Minibinder design against the Dicer-like protein 2 dsRNA-binding fold

The target is the Dicer dsRNA-binding fold domain of Dicer-like protein 2 from Pyricularia oryzae.

Target sequence: AKGHLEHFCRVVTRSQQYVDASPEYLVTTKTTAFVGGKPIPILGVTVLLPASLPPNLRQAHSSRDWISERNAKKDAALQAYKMLYEAGLINEHLLPIRESDFVD

Starting binder sequence: PEELLEELENAYDIAREAGLTHLARIFERLLRKLRAAGDGEVAIEAVYDQYVEASSALIQALIAQNANN

Computed backbone of the complex, before any changes:
């Protein structure tokens, strides 16, 4: 999902005047649990998408709590991807909707 | 799959140290399944799906333990 989201952001940005195309991942420690005195951060992630998208489609949040930053980022990216798909900006072949991009 | 292995080992260690024996056994079983899966994509995905469920249960249990402190 992260690779597809990054590609989508580049495609959308390329079709408009320059804007920073990369998704940004904001990792948040929701709470900290302690095991034997060792802190275990419990994480969520918000992914921020380029300003070329409508305001209501510029962020998505991880759907569940994680102890892994890597998995939290993957979750947030998947939520953003689903959001864009449901909004009709990503077709059923998991590619950005545009007239010229049907070949790798 | 190396990333999933690391995640499972970490979850196993946390569950064991927290005294969550049932969850530790689940993560141990998942570690064995992952090691046996080789490069079998369906088997690896099945392990990941079960890891996600068990990880959610682990987090809930950790929060509950800390709420009693």
């Amino acid at each position: 999902a992260k690779g597809h989201l990054e590609h989508f952001c580049r495609v959308v940005t390329r079709s408009q005047q320059y804007v920073d195309a990369s998704p940004e991942y904001l990792v948040t420690t929701k709470t900290t649990a302690f095991v034997g005195g060792k802190p275990i951060p419990i994480l969520g992630v918000t992914v921020l998408l380029p300003a070329s998208l409508p305001p209501n489609l510029r962020q998505a949040h991880s759907s569940r709590d994680w102890i892994s930053e890597r998995n939290a980022k993957k979750d947030a990216a998947l939520q953003a991807y689903k959001m864009l798909y449901e909004a009709g900006l990503i077709n059923e072949h998991l590619l950005p909707i545009r007239e010229s991009d049907f070949v790798d | 799959p190396e990333e999933l292995l690391e995640e499972l080992e970490n979850a196993y260690d946390i569950a064991r140290e927290a005294g969550l024996t049932h969850l530790a056994r689940i993560f141990e079983r998942l570690l064995r399944k992952l090691r046996a899966a080789g490069d079998g994509e369906v088997a690896i995905e099945a392990v990941y799906d079960q890891y996600v469920e068990a990880s959610s249960a682990l987090i809930q249990a950790l929060i509950a333990q800390n709420a009693n402190n």

All structures and binding effects described here are computed estimates that only experiments could confirm.

Mutant 1, with E3K and I14M in helix 1, is predicted to impair binding relative to the starting design. Originally, Glu3 lies against the target's Arg70 and Ile14 against its Ile40. The mutant cannot be placed reliably, so its contacts are unknown, although a lysine near Arg70 could be repelled.

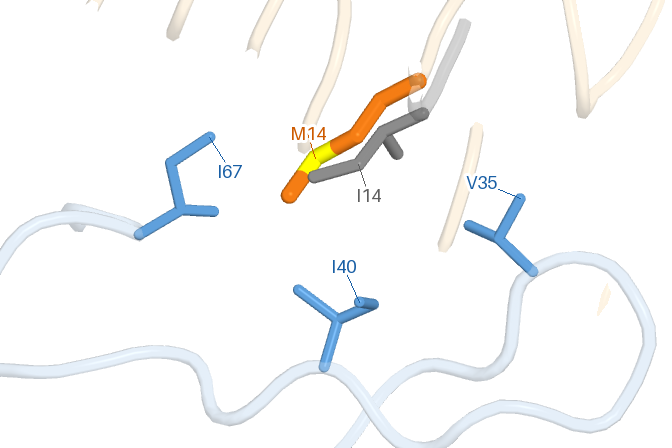
I14M near target Val35, Ile40 and Ile67, with the old side chain in gray, the new one in orange and target residues in blue. The close-ups each come from a single predicted structure, whose polar contacts are dashed; only those that persist from model to model count as bonds in the text.

Mutant 2 carries E17F and A18H in helix 1, and the modelled interface deteriorates sharply. Both original residues rest on target Val35. Two rings may be too bulky there, but no dependable bound structure is available to check this.

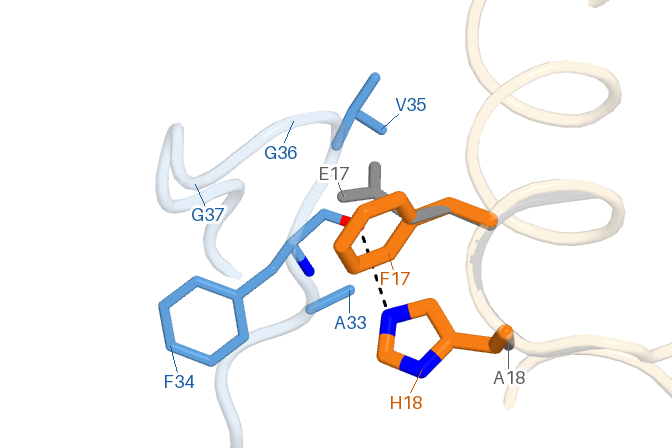
E17F and A18H near target Phe34, Val35 and Gly36, with the old binder overlaid on the new pose.

In mutant 3, the helix 1 replacements E7Y and A11L are predicted to impair binding. Glu7 has a hydrogen bond to target Ser68 and a salt bridge with Arg70, whereas Tyr7 simply lies against target Ile67, Ser68 and Asn71. Leu11 packs against Ile67, which alanine only grazes. The lost polar bonds may outweigh this packing and the contacts gained elsewhere.

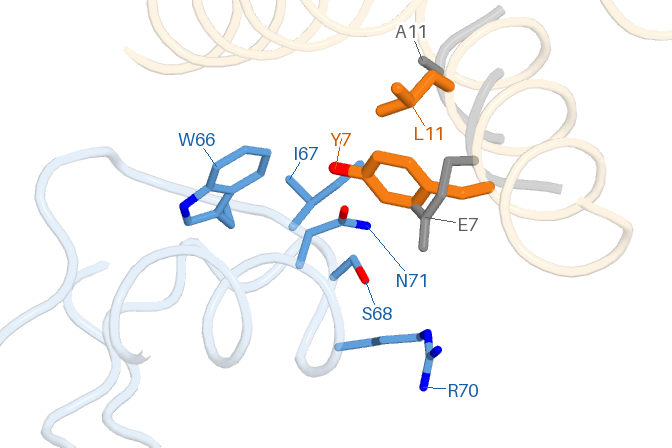
E7Y and A11L beside target Ile67, Ser68, Arg70 and Asn71.

Mutant 4 combines E3K and A18Y with I59V in helix 3, and the modelled interface deteriorates. Lys3 brings a positive charge close to target Arg70, which loses its salt bridge with binder Glu7. Tyr18 still meets target Val35. The shorter Val59 keeps target Ile42, Asp65 and Trp66 but no longer reaches Ile67. Both repulsion and reduced packing could contribute.

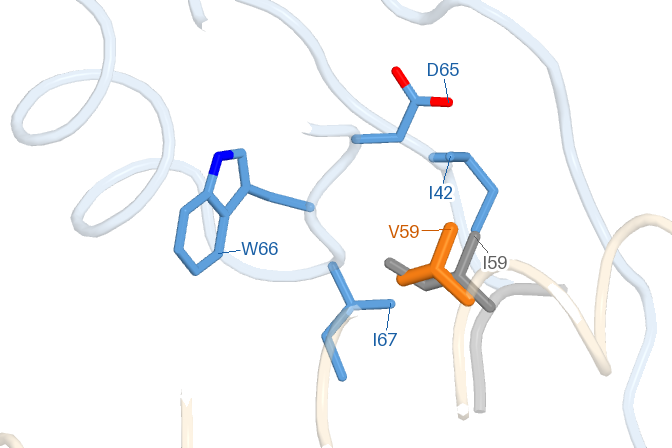
I59V among target Ile42, Asp65, Trp66 and Ile67.

Mutant 5, with E7N, V52N and N66W, is predicted to impair binding severely and yields no trustworthy pose. Asn7 lacks the charge that pairs with target Arg70. In helix 3, Asn52 replaces a nonpolar contact with target Arg64 and Trp66, while Trp66 of the binder replaces an asparagine that touches target Ala33 and bonds to the Phe34 backbone. Any of these changes might be responsible.

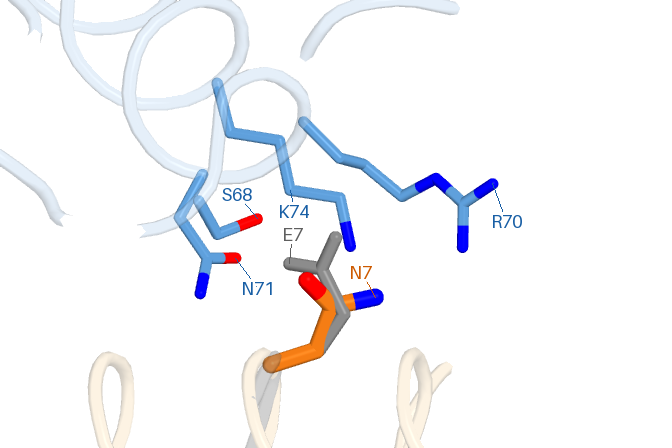
E7N near target Ser68, Arg70 and Asn71, with the old binder overlaid on the new pose.

With E3W and N66L in mutant 6, predicted binding is essentially unchanged. Trp3 spans target Arg70 and Lys74, but binder Glu7 loses its salt bridge. Leu66 gives up the contacts with target Ala33 and Phe34 and merely brushes Thr31 and Thr32. Gains and losses may cancel, and the starting design remains the running best.

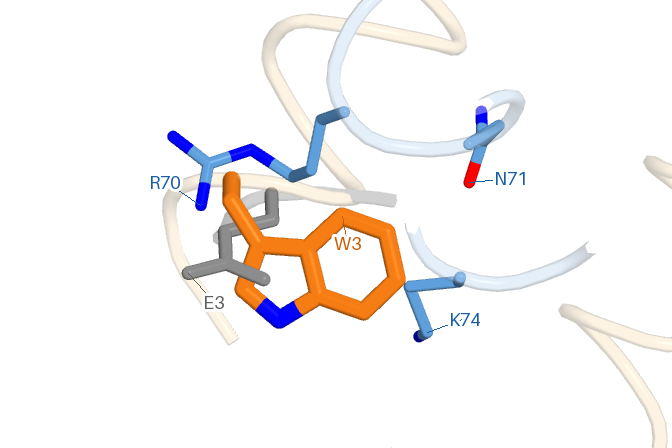
E3W beside target Arg70, Asn71 and Lys74.

Mutant 7 carries E7D, A11L and V52A, and the modelled interface improves. The shorter Asp7 keeps the salt bridge with target Arg70 and hydrogen-bonds to Asn71 instead of Ser68, while Leu11 packs against target Ile67. Ala52 retains contact with target Arg64 and Trp66, and Arg64 now bonds to its backbone and to binder Ser56. The smaller side chains may let the helices settle more snugly. This becomes the running best.

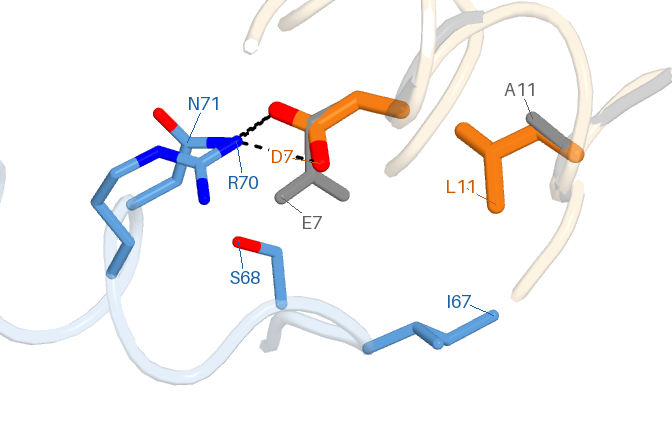
E7D and A11L near target Ile67, Arg70 and Asn71, with the old binder overlaid on the new pose.

Mutant 8 makes the reversions D7E and A52V, which are predicted to impair binding. Glu7 still reaches target Arg70 and Asn71 and adds Ser68, and Val52 keeps alanine's contacts, so the local changes explain little. Elsewhere, alongside some gains, binder Glu3 and Asn66 lose their hydrogen bonds to target Arg70 and Phe34. Since Leu11 stays, the comparison supports Asp7 and Ala52 as a pair without separating them.

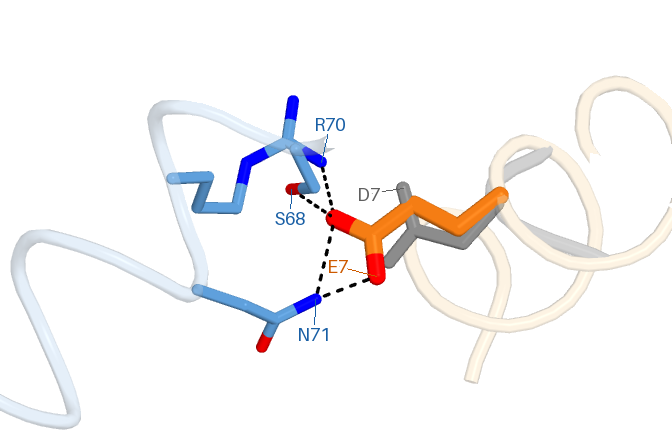
D7E near target Ser68, Arg70 and Asn71, with the old binder overlaid on the new pose.

With D7T, Y48N and A52F in mutant 9, the modelled interface deteriorates greatly. Thr7 holds neither target Arg70 nor Asn71. In helix 3, position 48 leaves Asn71 for target Ser100 and Phe102, and Phe52 lies against target Trp66 and Arg98. The whole binder shifts, perhaps because it loses a charged anchor while gaining bulk at position 52.

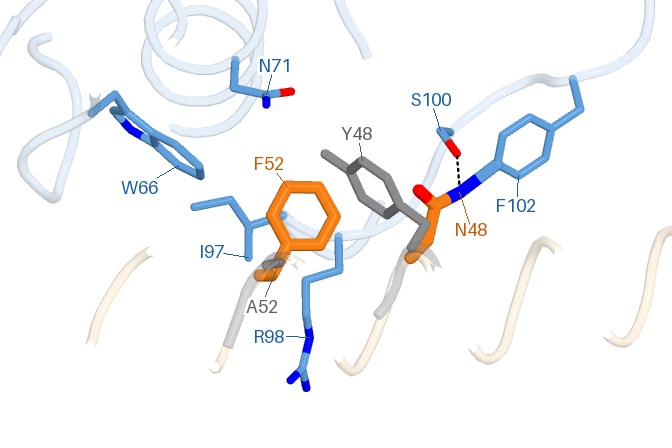
A52F and Y48N near target Trp66, Asn71, Arg98 and Phe102, with the old binder overlaid on the new pose.

Mutant 10, with L11A and S56T, is predicted to improve binding. Ala11 loses the packing against target Ile67, binder Tyr51 loses its contact with target Trp66, and Thr56 in helix 3 bonds to target Arg64 just as serine does. These contacts do not account for the gain. Both replacements enter the running best.

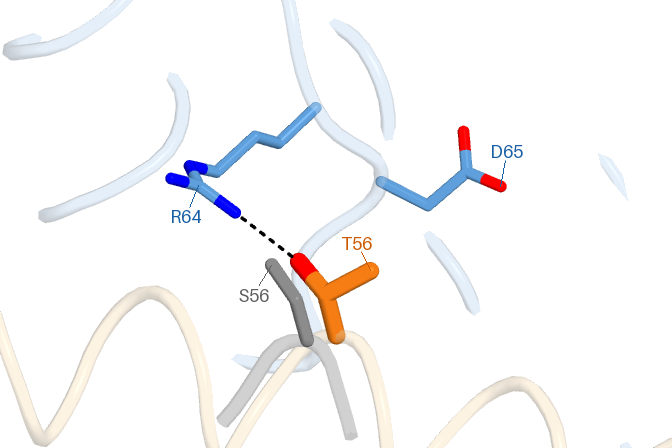
S56T beside target Arg64 and Asp65.

Mutant 11 introduces P1S, N10Q and A11L, and the modelled interface improves slightly. Position 1, at the N-terminus, has no lasting target contact either way, and Gln10 skims target Ile67 as asparagine does. Leu11 and binder Ile14 now both pack against Ile67. Binder Tyr51 settles against target Trp66 and Asn71, although Tyr48 loses its packing on the latter. Fuller nonpolar contact may explain the small gain, and all three replacements are kept.

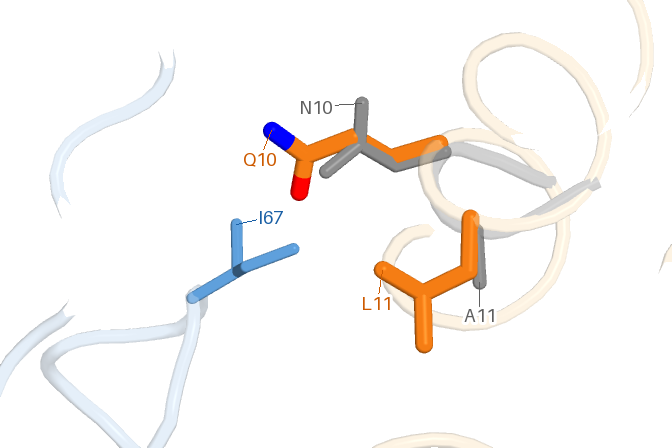
N10Q and A11L beside target Ile67.

In mutant 12, Y48F and S55N in helix 3 are predicted to improve binding. Both old side chains make only glancing contact. Phe48 now rests on target Asn71, while Asn55 lies against target Trp66 and hydrogen-bonds to the backbone of Asp65 and Ile67. An amide reaches farther than serine's hydroxyl and can both donate and accept hydrogen bonds, which plausibly suits this loop. Binder Glu53 also gains a salt bridge with target Arg64, and binder Leu58 meets Ile67. Neither replacement is tested alone, and both join the running best.

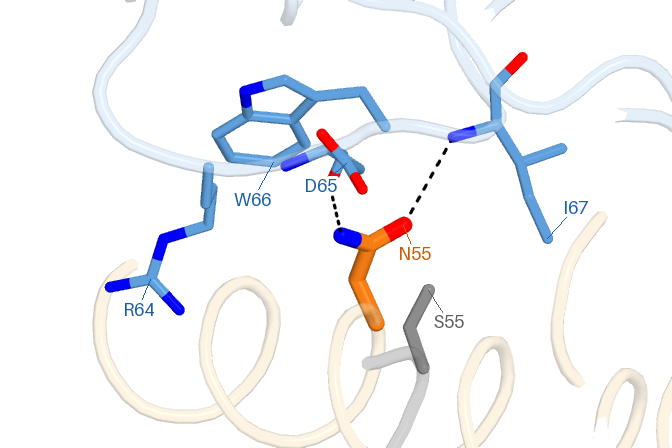
S55N alongside target Asp65, Trp66 and Ile67.

Mutant 13 carries E17W, D39S and I44Y, and the modelled interface deteriorates. Where Glu17 only skims target Val35, Trp17 covers Val35, Gly36 and Lys38. Tyr44 in helix 3 newly reaches target Phe102, and loop position 39 stays out of contact. Despite the added packing and new salt bridges elsewhere, binder Glu41 approaches the like-charged target Glu99, and binder Glu53 and Glu3 lose bonds to Arg64 and Arg70, which may tip the balance.

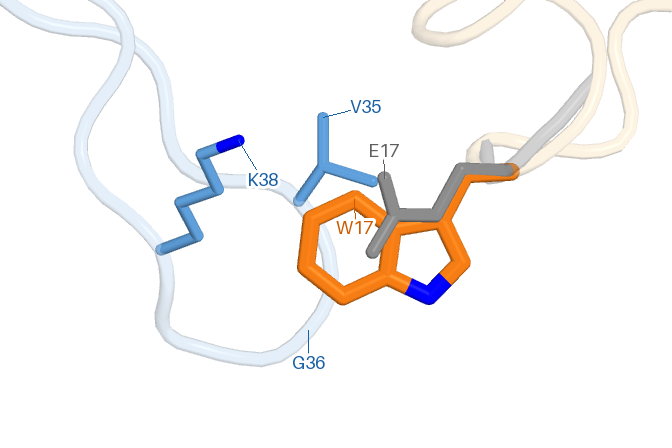
E17W beside target Val35, Gly36 and Lys38.

Mutant 14, with I14V, A52Y and I63M, is predicted to impair binding severely. Val14 hardly reaches target Ile40 and Ile67, against which isoleucine packs, and Met63 in helix 3 leaves target Ile42 for Thr31. Tyr52 keeps alanine's contacts, but binder Glu3 loses its salt bridges with target Arg70 and Lys74. Poorer nonpolar packing and bulk at position 52 may both disturb the fit.

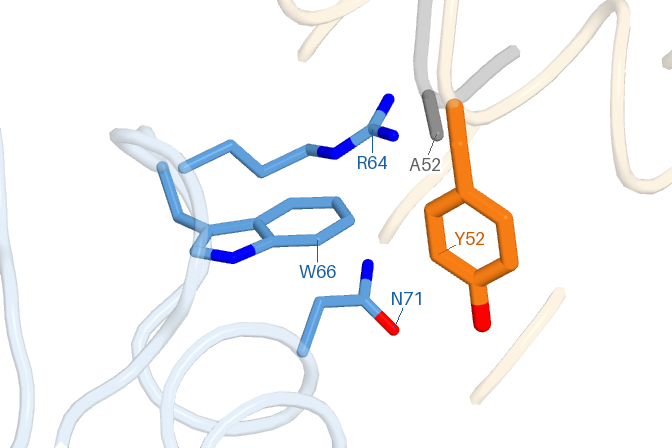
A52Y near target Arg64, Trp66 and Asn71.

The best design overall is mutant 12, which is predicted to bind far better than the starting design. It carries P1S, E7D, N10Q, A11L, Y48F, V52A, S55N and S56T.

Final binder sequence: SEELLEDLEQLYDIAREAGLTHLARIFERLLRKLRAAGDGEVAIEAVFDQYAEANTALIQALIAQNANN

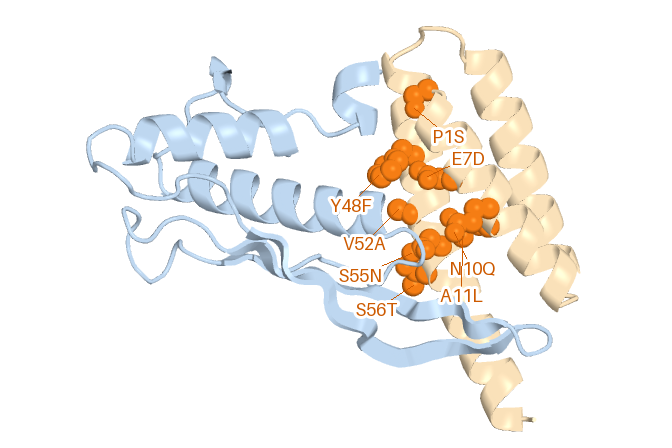
The final complex, with the target in pale blue, the binder in pale orange and side chains that differ from the start as orange spheres.

Against this target, the predictions favor acidic side chains facing its basic ones: binder Glu3 and Asp7 toward Arg70, with Glu3 also reaching Lys74, and Glu53 toward Arg64. They favor nonpolar cover for target Ile40, Ile42 and Ile67, supplied by binder Ile14, Leu58, Ile59 and Ile63, with Leu11 a less certain contributor. Around target residues 64 to 71, the preferred binder has aromatic rings at 48 and 51, a small alanine at 52, and hydrogen-bonding Asn55 and Thr56. Binder Asn66 bonds to the target's Phe34 backbone but may be replaceable. Because replacements come in groups, the cautions are inferences: avoid positive charge at binder position 3, loss of the acid at 7, shorter side chains at 14 and 59, and large rings at 17, 18 and 52.